# Side-chain swaps in a minibinder against a heme NO-binding domain protein

The target is a heme NO-binding domain-containing protein from Hymenobacteraceae: MHGFIVLELEKFIMTQYGFTAWNAISKQANAAEISIDANQVYPDAMVFSLVNEAVAYTQTEPDTFLEKFGIALVPNLLKVYKAYIDPAWKTLDILEYTESTMHHTVRTNNPNVTPPVLEITRRSAKTMEIIYRSKRNIPQLGLGIIKGIAAHFGELPRLYITLTPCADEEAYRFDIELST

The starting design is a 73-residue minibinder: MYNLESKEERKKRRKKLKKLVKKFEKKIGESELFKRVKKYLEWYEKGKISYYTAYQTLEDYLEMLDNIEKENQ

The site combines a helical surface of the target, where nonpolar L7, M14, F19 and W22 lie among charged E8, E10 and K11, with a target loop running from A32 to A38. The binder meets it with helix 2, helix 3 and the loop between them.

All structures and outcomes here are computed predictions, and none has been confirmed by experiment. Each mutant is made from the best design so far, called the reference, and compared with it. Swaps are always in the binder, and target residues are marked as such.

## The helical face and its neighbouring loop

Q: On helix 3, Y61 hydrogen-bonds to target E10 and rests against target E10, K11 and M14, while M64 touches target M14 and T15. What do Y61W and M64E do?

A: The mutant ranks far worse, and no reliable binding arrangement emerges. Losing the tyrosine hydroxyl or placing a charge beside target M14 could each be costly.

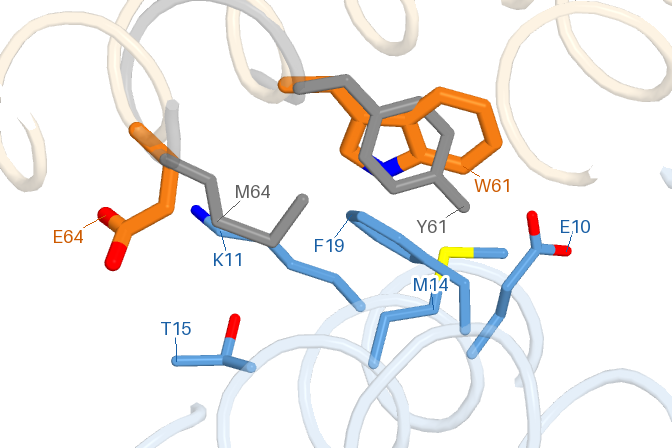
Y61W and M64E are overlaid on the reference pose, with old side chains gray, new ones orange and target E10, K11, M14, T15 and F19 blue. The close-ups each come from a single predicted structure, whose polar contacts are dashed; some don't hold up in repeat predictions, and the text doesn't count them.

Q: On helix 2, L33 touches target M14 and F19, Y40 meets target L7 and hydrogen-bonds to target E10, and W43 lies across target E33, I34 and S35. How do L33M, Y40F and W43A fare?

A: Predicted affinity is far lower. M33 keeps only target F19, while F40 and A43 hardly reach the target. Removing both a hydroxyl and the broad ring covering the loop probably leaves helix 2 poorly supported.

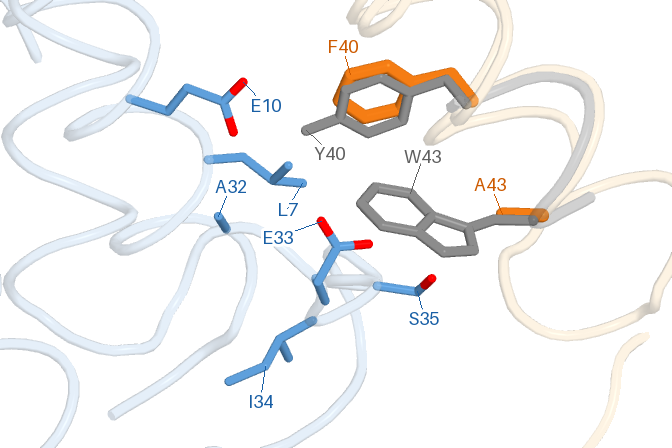
W43A and Y40F appear with target L7, E10 and A32 through S35.

Q: E9 on helix 1 has no lasting target contact, and M64 touches target M14 and T15. What follows from E9D and M64Y?

A: This mutant ranks better and becomes the reference, carrying both swaps forward. Y64 rests on target T15, and binder T57 now meets target K11. The tyrosine is the likelier contributor because it sits at the interface, though neither swap is tested alone.

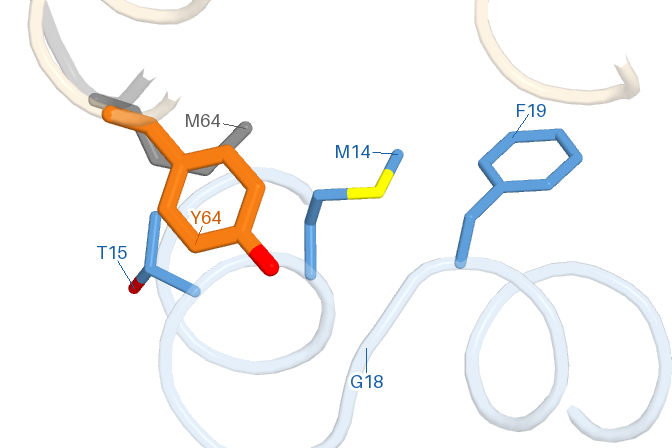
M64Y is shown beside target M14, T15, G18 and F19.

Q: In the binder's loop, I49 touches target S35 and D37, and S50 hydrogen-bonds to target D37 through backbone and side chain. Y61 spans target E10, K11 and M14. What about I49Y, S50K and Y61K?

A: The result ranks far worse, with no dependable placement on the target. Lysine might seem suited to acidic neighbours, but it probably replaces neither serine's short-range hydrogen bond nor tyrosine's flat packing surface.

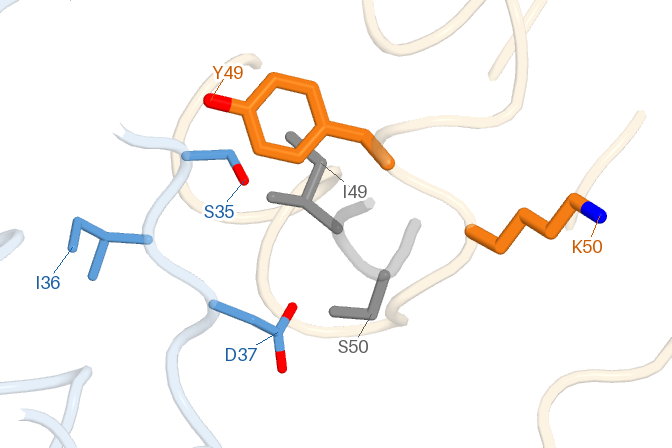
I49Y and S50K are overlaid on the reference pose near target S35, I36 and D37.

## Around target E10 and F19

Q: Y2, near the binder's N-terminus, grazes target Q40, and Y61 hydrogen-bonds to target E10. R36 on helix 2 forms a salt bridge with target E10, touches target F19 and W22, and bonds to the target A32 backbone. What do Y2S, R36W and Y61H bring?

A: Predicted affinity is lower. S2 has no steady contact, W36 hydrogen-bonds to target E10 and lies against target M14 and F19, and H61 keeps only target M14. Binder Y40 and T57 also lose packing. Tryptophan may partly make up for what the arginine and tyrosine supplied.

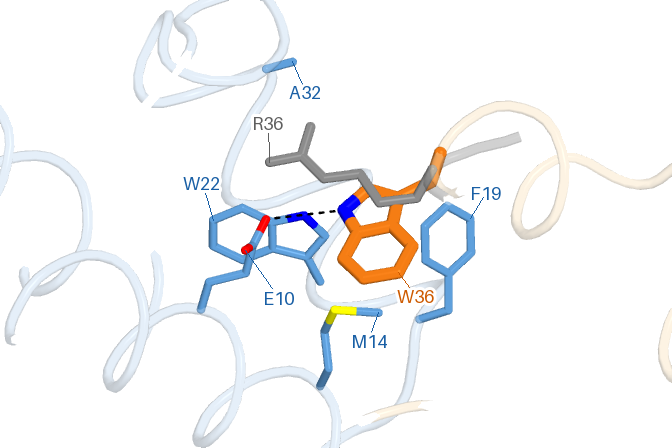
R36W appears among target E10, M14, F19, W22 and A32.

Q: R36 pairs with target E10, while Q56 on helix 3 only brushes target K11 and K79. How does the design respond to R36I and Q56M?

A: It ranks far worse, and the binder shifts on the target. I36 touches only target F19, M56 finds no steady partner, and Y61 loses its packing against target E10. A short, branched side chain likely lacks the reach and polar tip useful at position 36.

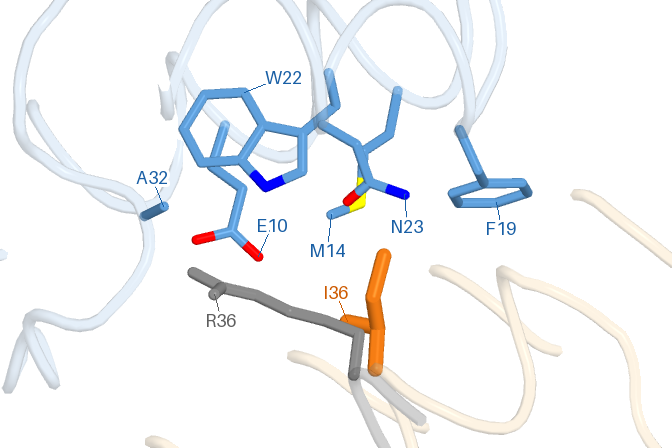
R36I is drawn with target E10, F19, W22 and A32.

Q: T57 on helix 3 touches target K11, and Y61, a turn away, covers target E10, K11 and M14. What happens with T57I and Y61Q?

A: Predicted affinity is much lower, and the binder's position is too uncertain to read contacts. Glutamine can hydrogen-bond but has no ring, a plausible cost that cannot be separated from T57I.

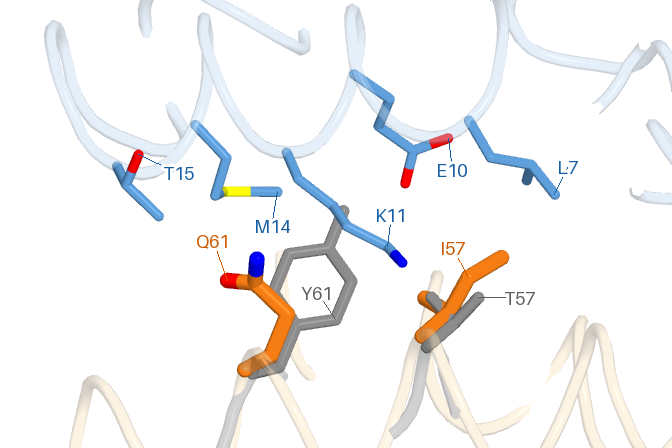
Y61Q and T57I are overlaid on the reference pose beside target L7, E10, K11 and M14.

Q: L33 touches target F19, R36 reaches target E10, F19, W22 and A32, and loop residue K48 skims target S35 and D37. Where do L33H, R36H and K48R leave the design?

A: Far worse in rank, and without a trustworthy pose. Histidine is more polar than leucine, shorter than arginine and usually uncharged, so it may suit neither role.

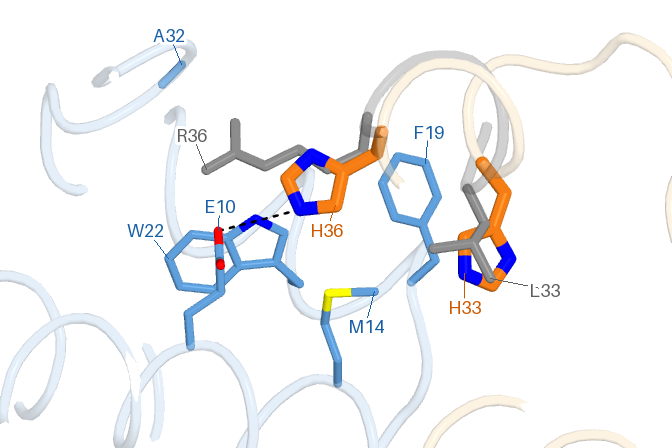
R36H and L33H are shown near target E10, M14, F19 and W22.

## The charged flanks at target K11 and E33

Q: K39 on helix 2 forms a salt bridge with target E33. D60 on helix 3 pairs with target K11 and hydrogen-bonds to target N76, but sits near the like charge of target E8. What do K39R and D60N change?

A: The mutant ranks worse. R39 keeps the salt bridge and adds a bond to the target A32 backbone, while N60 merely touches target K11. Binder Y64 gains contacts as Y40 and T57 lose some. Neutralizing position 60 may sacrifice more attraction than it relieves repulsion.

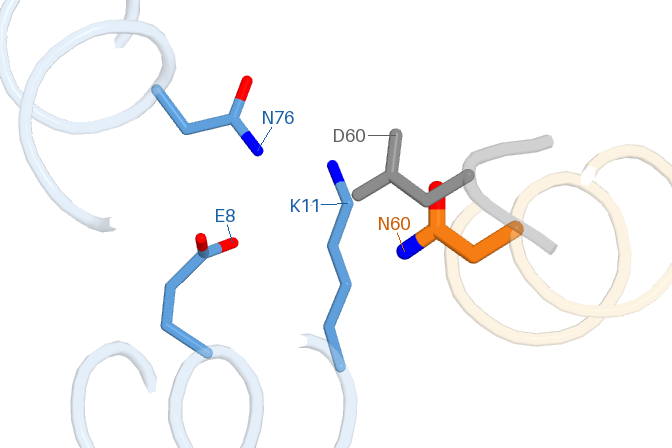
D60N appears with target E8, K11 and N76.

Q: K48 lightly contacts target S35 and D37, I49 sits against both, and D60 pairs with target K11. What is the effect of K48R, I49S and D60N?

A: Predicted affinity is far lower, and no convincing complex forms in the prediction. Shrinking I49 may loosen the loop contact while D60N removes a charge pair.

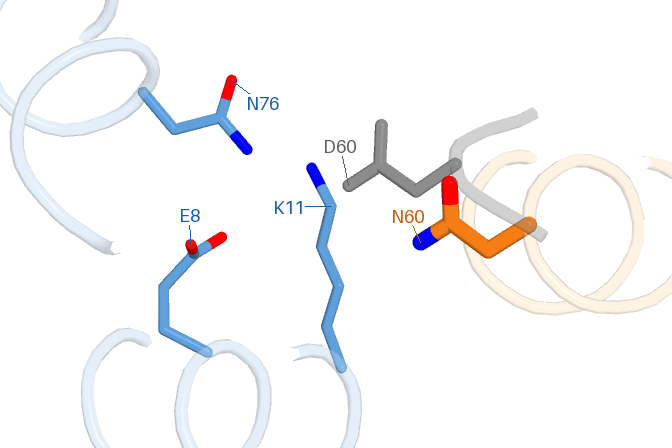
Target E8, K11 and N76 are drawn around D60N.

Q: K39 pairs with target E33, and Y61 bonds to target E10 while touching target K11 and M14. How do K39R and Y61L compare with the reference?

A: They rank far worse. R39 again reaches target E33 and A32, but L61 retains only target M14, and binder Y40 and W43 lose packing. Hydrophobicity alone appears insufficient at position 61.

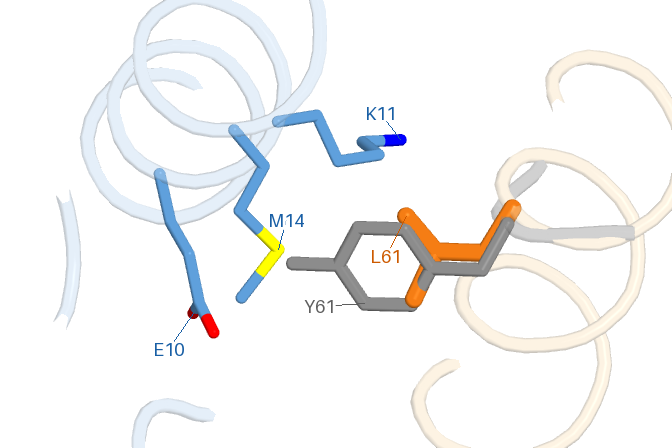
Y61L is shown against target E10, K11 and M14.

## Across target L7, M14 and F19

Q: L33 touches target F19, Q56 grazes target K11 and K79, and T57 rests on target K11. What comes of L33F, Q56Y and T57R?

A: Predicted affinity is higher, and all three swaps enter the reference. F33 stays on target F19, and Y56 hydrogen-bonds to target E8 and N76. R57 lies along target L7, bonds to its backbone and forms a salt bridge with target E10. Binder R36 gives up target E10 and bonds to target S26, while binder E32 pairs with target K27. The long arginine at 57 plausibly frees R36 for other partners, though the credit belongs to the set.

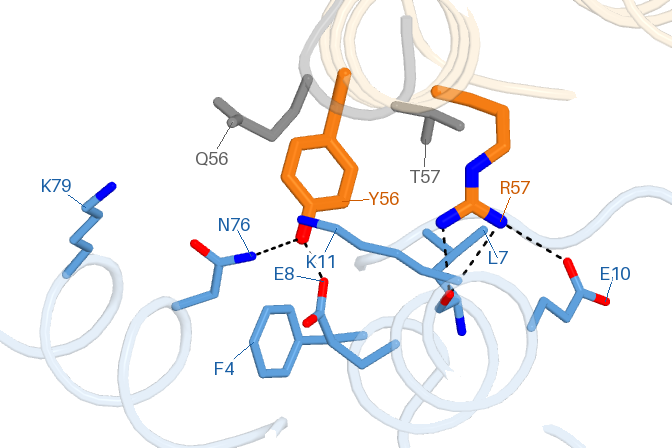
T57R and Q56Y appear with target L7, E8, E10, K11 and N76.

Q: R36 now touches target F19 and hydrogen-bonds to target N23 and S26. Y61 lies on target M14 and F19 and bonds to target W22. What do R36F and Y61A do?

A: This mutant ranks far worse. F36 nestles against target M14, F19 and W22, while A61 has no steady contact. The added nonpolar packing apparently cannot repay the lost tyrosine and hydrogen bonds.

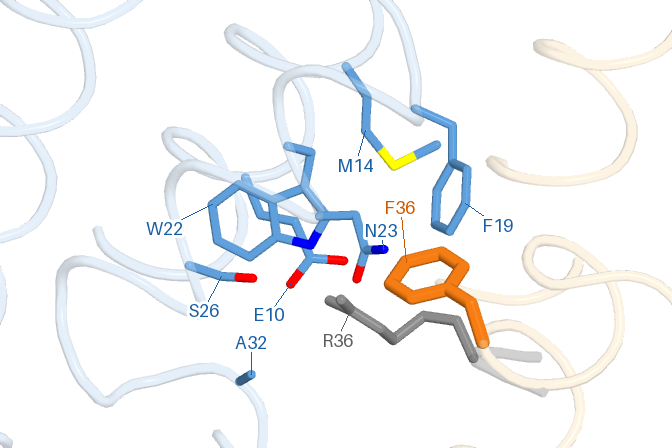
R36F is drawn among target M14, F19, W22, N23 and S26.

Q: W43 covers target E33 through S35, S50 bonds to target D37, and D60 pairs with target K11. How do W43L, S50Y and D60W turn out?

A: Predicted affinity is much lower. L43 only skims target S35, and Y50 keeps the backbone bond to target D37 but loses the side-chain one. W60 touches target E10, K11 and M14 without a salt bridge. New bulk seems a poor exchange for matched polar contacts and coverage of the loop.

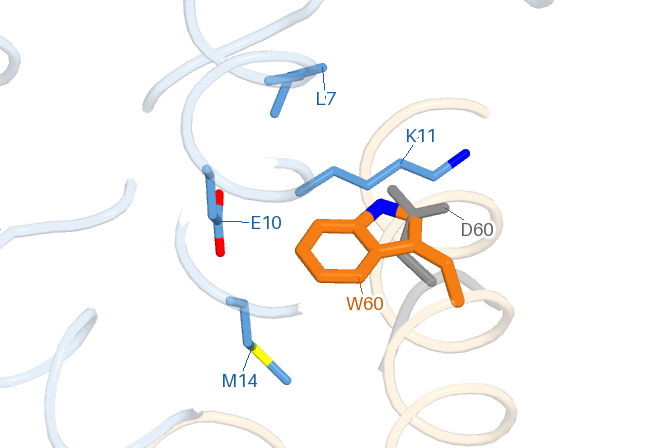
D60W appears beside target L7, E10, K11 and M14.

Q: R36 hydrogen-bonds to target N23 and S26, and S50 to target D37. What happens with R36S and S50E?

A: The pair ranks far worse. S36 touches only target F19, and binder Y56 loses its hydrogen bonds. E50 keeps its backbone bond but puts a negative charge beside target D37. Lost reach and charge repulsion probably both contribute.

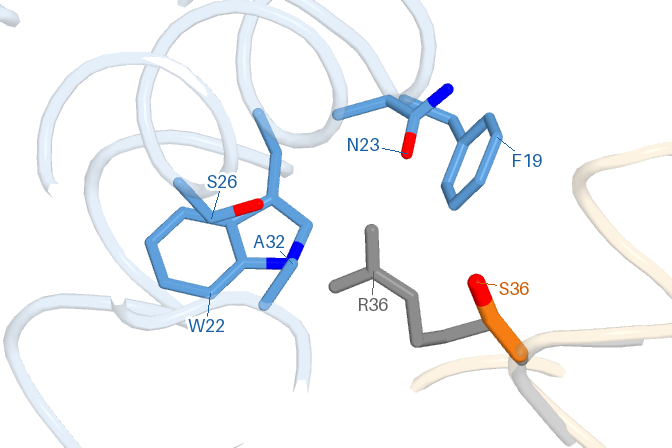
R36S is shown with target F19, W22, N23 and S26.

Q: R57 engages target L7 and E10. Y64 now lies over target M14, G18 and F19 and bonds to the target F19 backbone. What about R57K and Y64W?

A: Predicted affinity is lower. K57 keeps the same kinds of contact, and W64 covers the same patch but bonds to the target M14 backbone. Binder R36 returns to target E10 and leaves target S26, and Y61 loses target F19 and W22. These conservative swaps may do their harm by rearranging their neighbours.

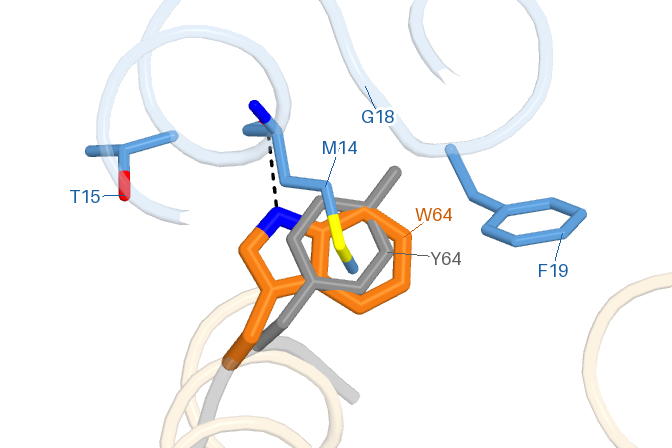
Y64W appears over target M14, T15, G18 and F19.

## The binder's body and the helix 3 face

Q: Neither F24 on helix 1 nor E59 on helix 3 touches the target steadily. What do F24I and E59L do?

A: The mutant ranks better, so both swaps join the reference. Neither new residue contacts the target steadily. Binder R36 gains packing against target N23, while Y56 loses its bonds to target E8 and N76. The contacts do not explain the gain, which might arise within the binder's own fold.

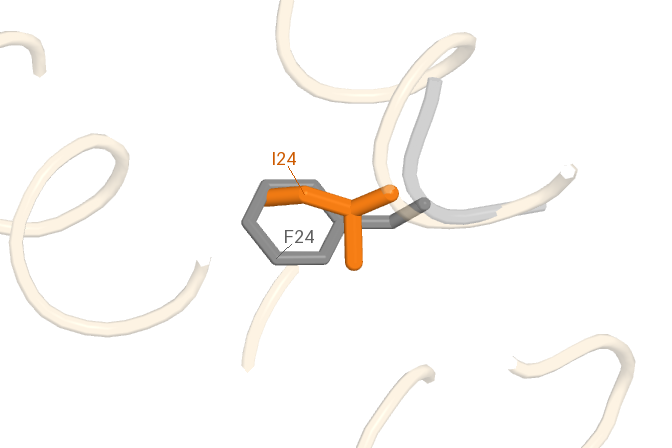
F24I is shown with no target residue near enough to draw.

Q: K48 brushes target S35 and D37, R57 engages target L7 and E10, and Y61 meets target M14, F19 and W22. What results from K48Y, R57F and Y61H?

A: Predicted affinity is far lower, with no reliable pose, and the reference stands. Phenylalanine cannot form a salt bridge with target E10, and histidine is shorter than tyrosine, so helix 3 probably loses much of its hold.

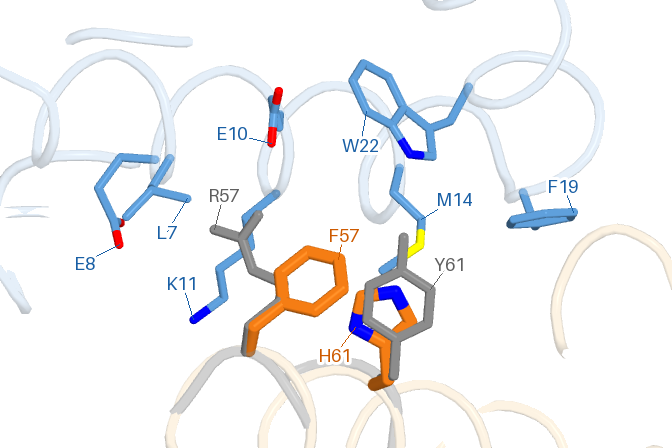
R57F and Y61H are overlaid on the reference pose near target L7, E10, M14, F19 and W22.

## The whole interface

The best design carries E9D, F24I, L33F, Q56Y, T57R, E59L and M64Y. It ranks far better than the start, and its interface is predicted with confidence.

Its sequence is: MYNLESKEDRKKRRKKLKKLVKKIEKKIGESEFFKRVKKYLEWYEKGKISYYTAYYRLLDYLEYLDNIEKENQ

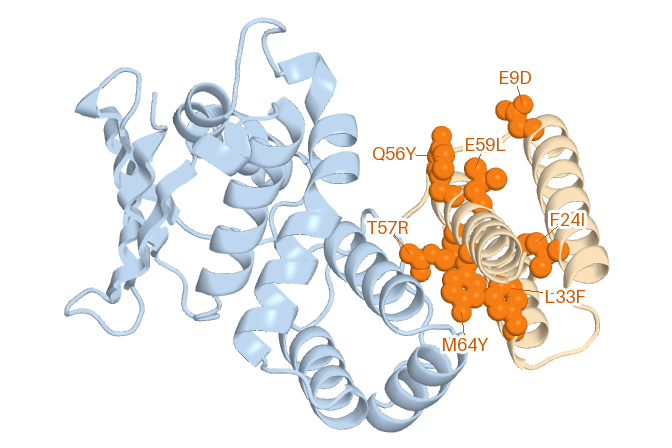
The final complex shows the target in pale blue and the binder in pale orange, with side chains that differ from the start as orange spheres.

On helix 3, the predictions favor tyrosines at 61 and 64, whose rings cover target M14 and F19 while offering hydrogen bonds. They also favor complementary charges, with R57 facing target E10 and D60 facing target K11. On helix 2, they favor F33 against target F19, a long, polar-tipped R36 reaching target N23 and S26, and a broad W43 over the target loop. Binder E32 and K39 add salt bridges to target K27 and E33. Around target D37, the favored arrangement is nonpolar I49 with the small hydroxyl residues S50 and T53, although T53, like E32, is never varied.

Every mutant that replaces R36, W43, I49, S50, D60 or Y61 ranks worse, though always in company with other swaps, so individual costs remain inferences. The predictions argue against shrinking the aromatic anchors, trading polar partnerships for bulk, and placing an acid beside target D37.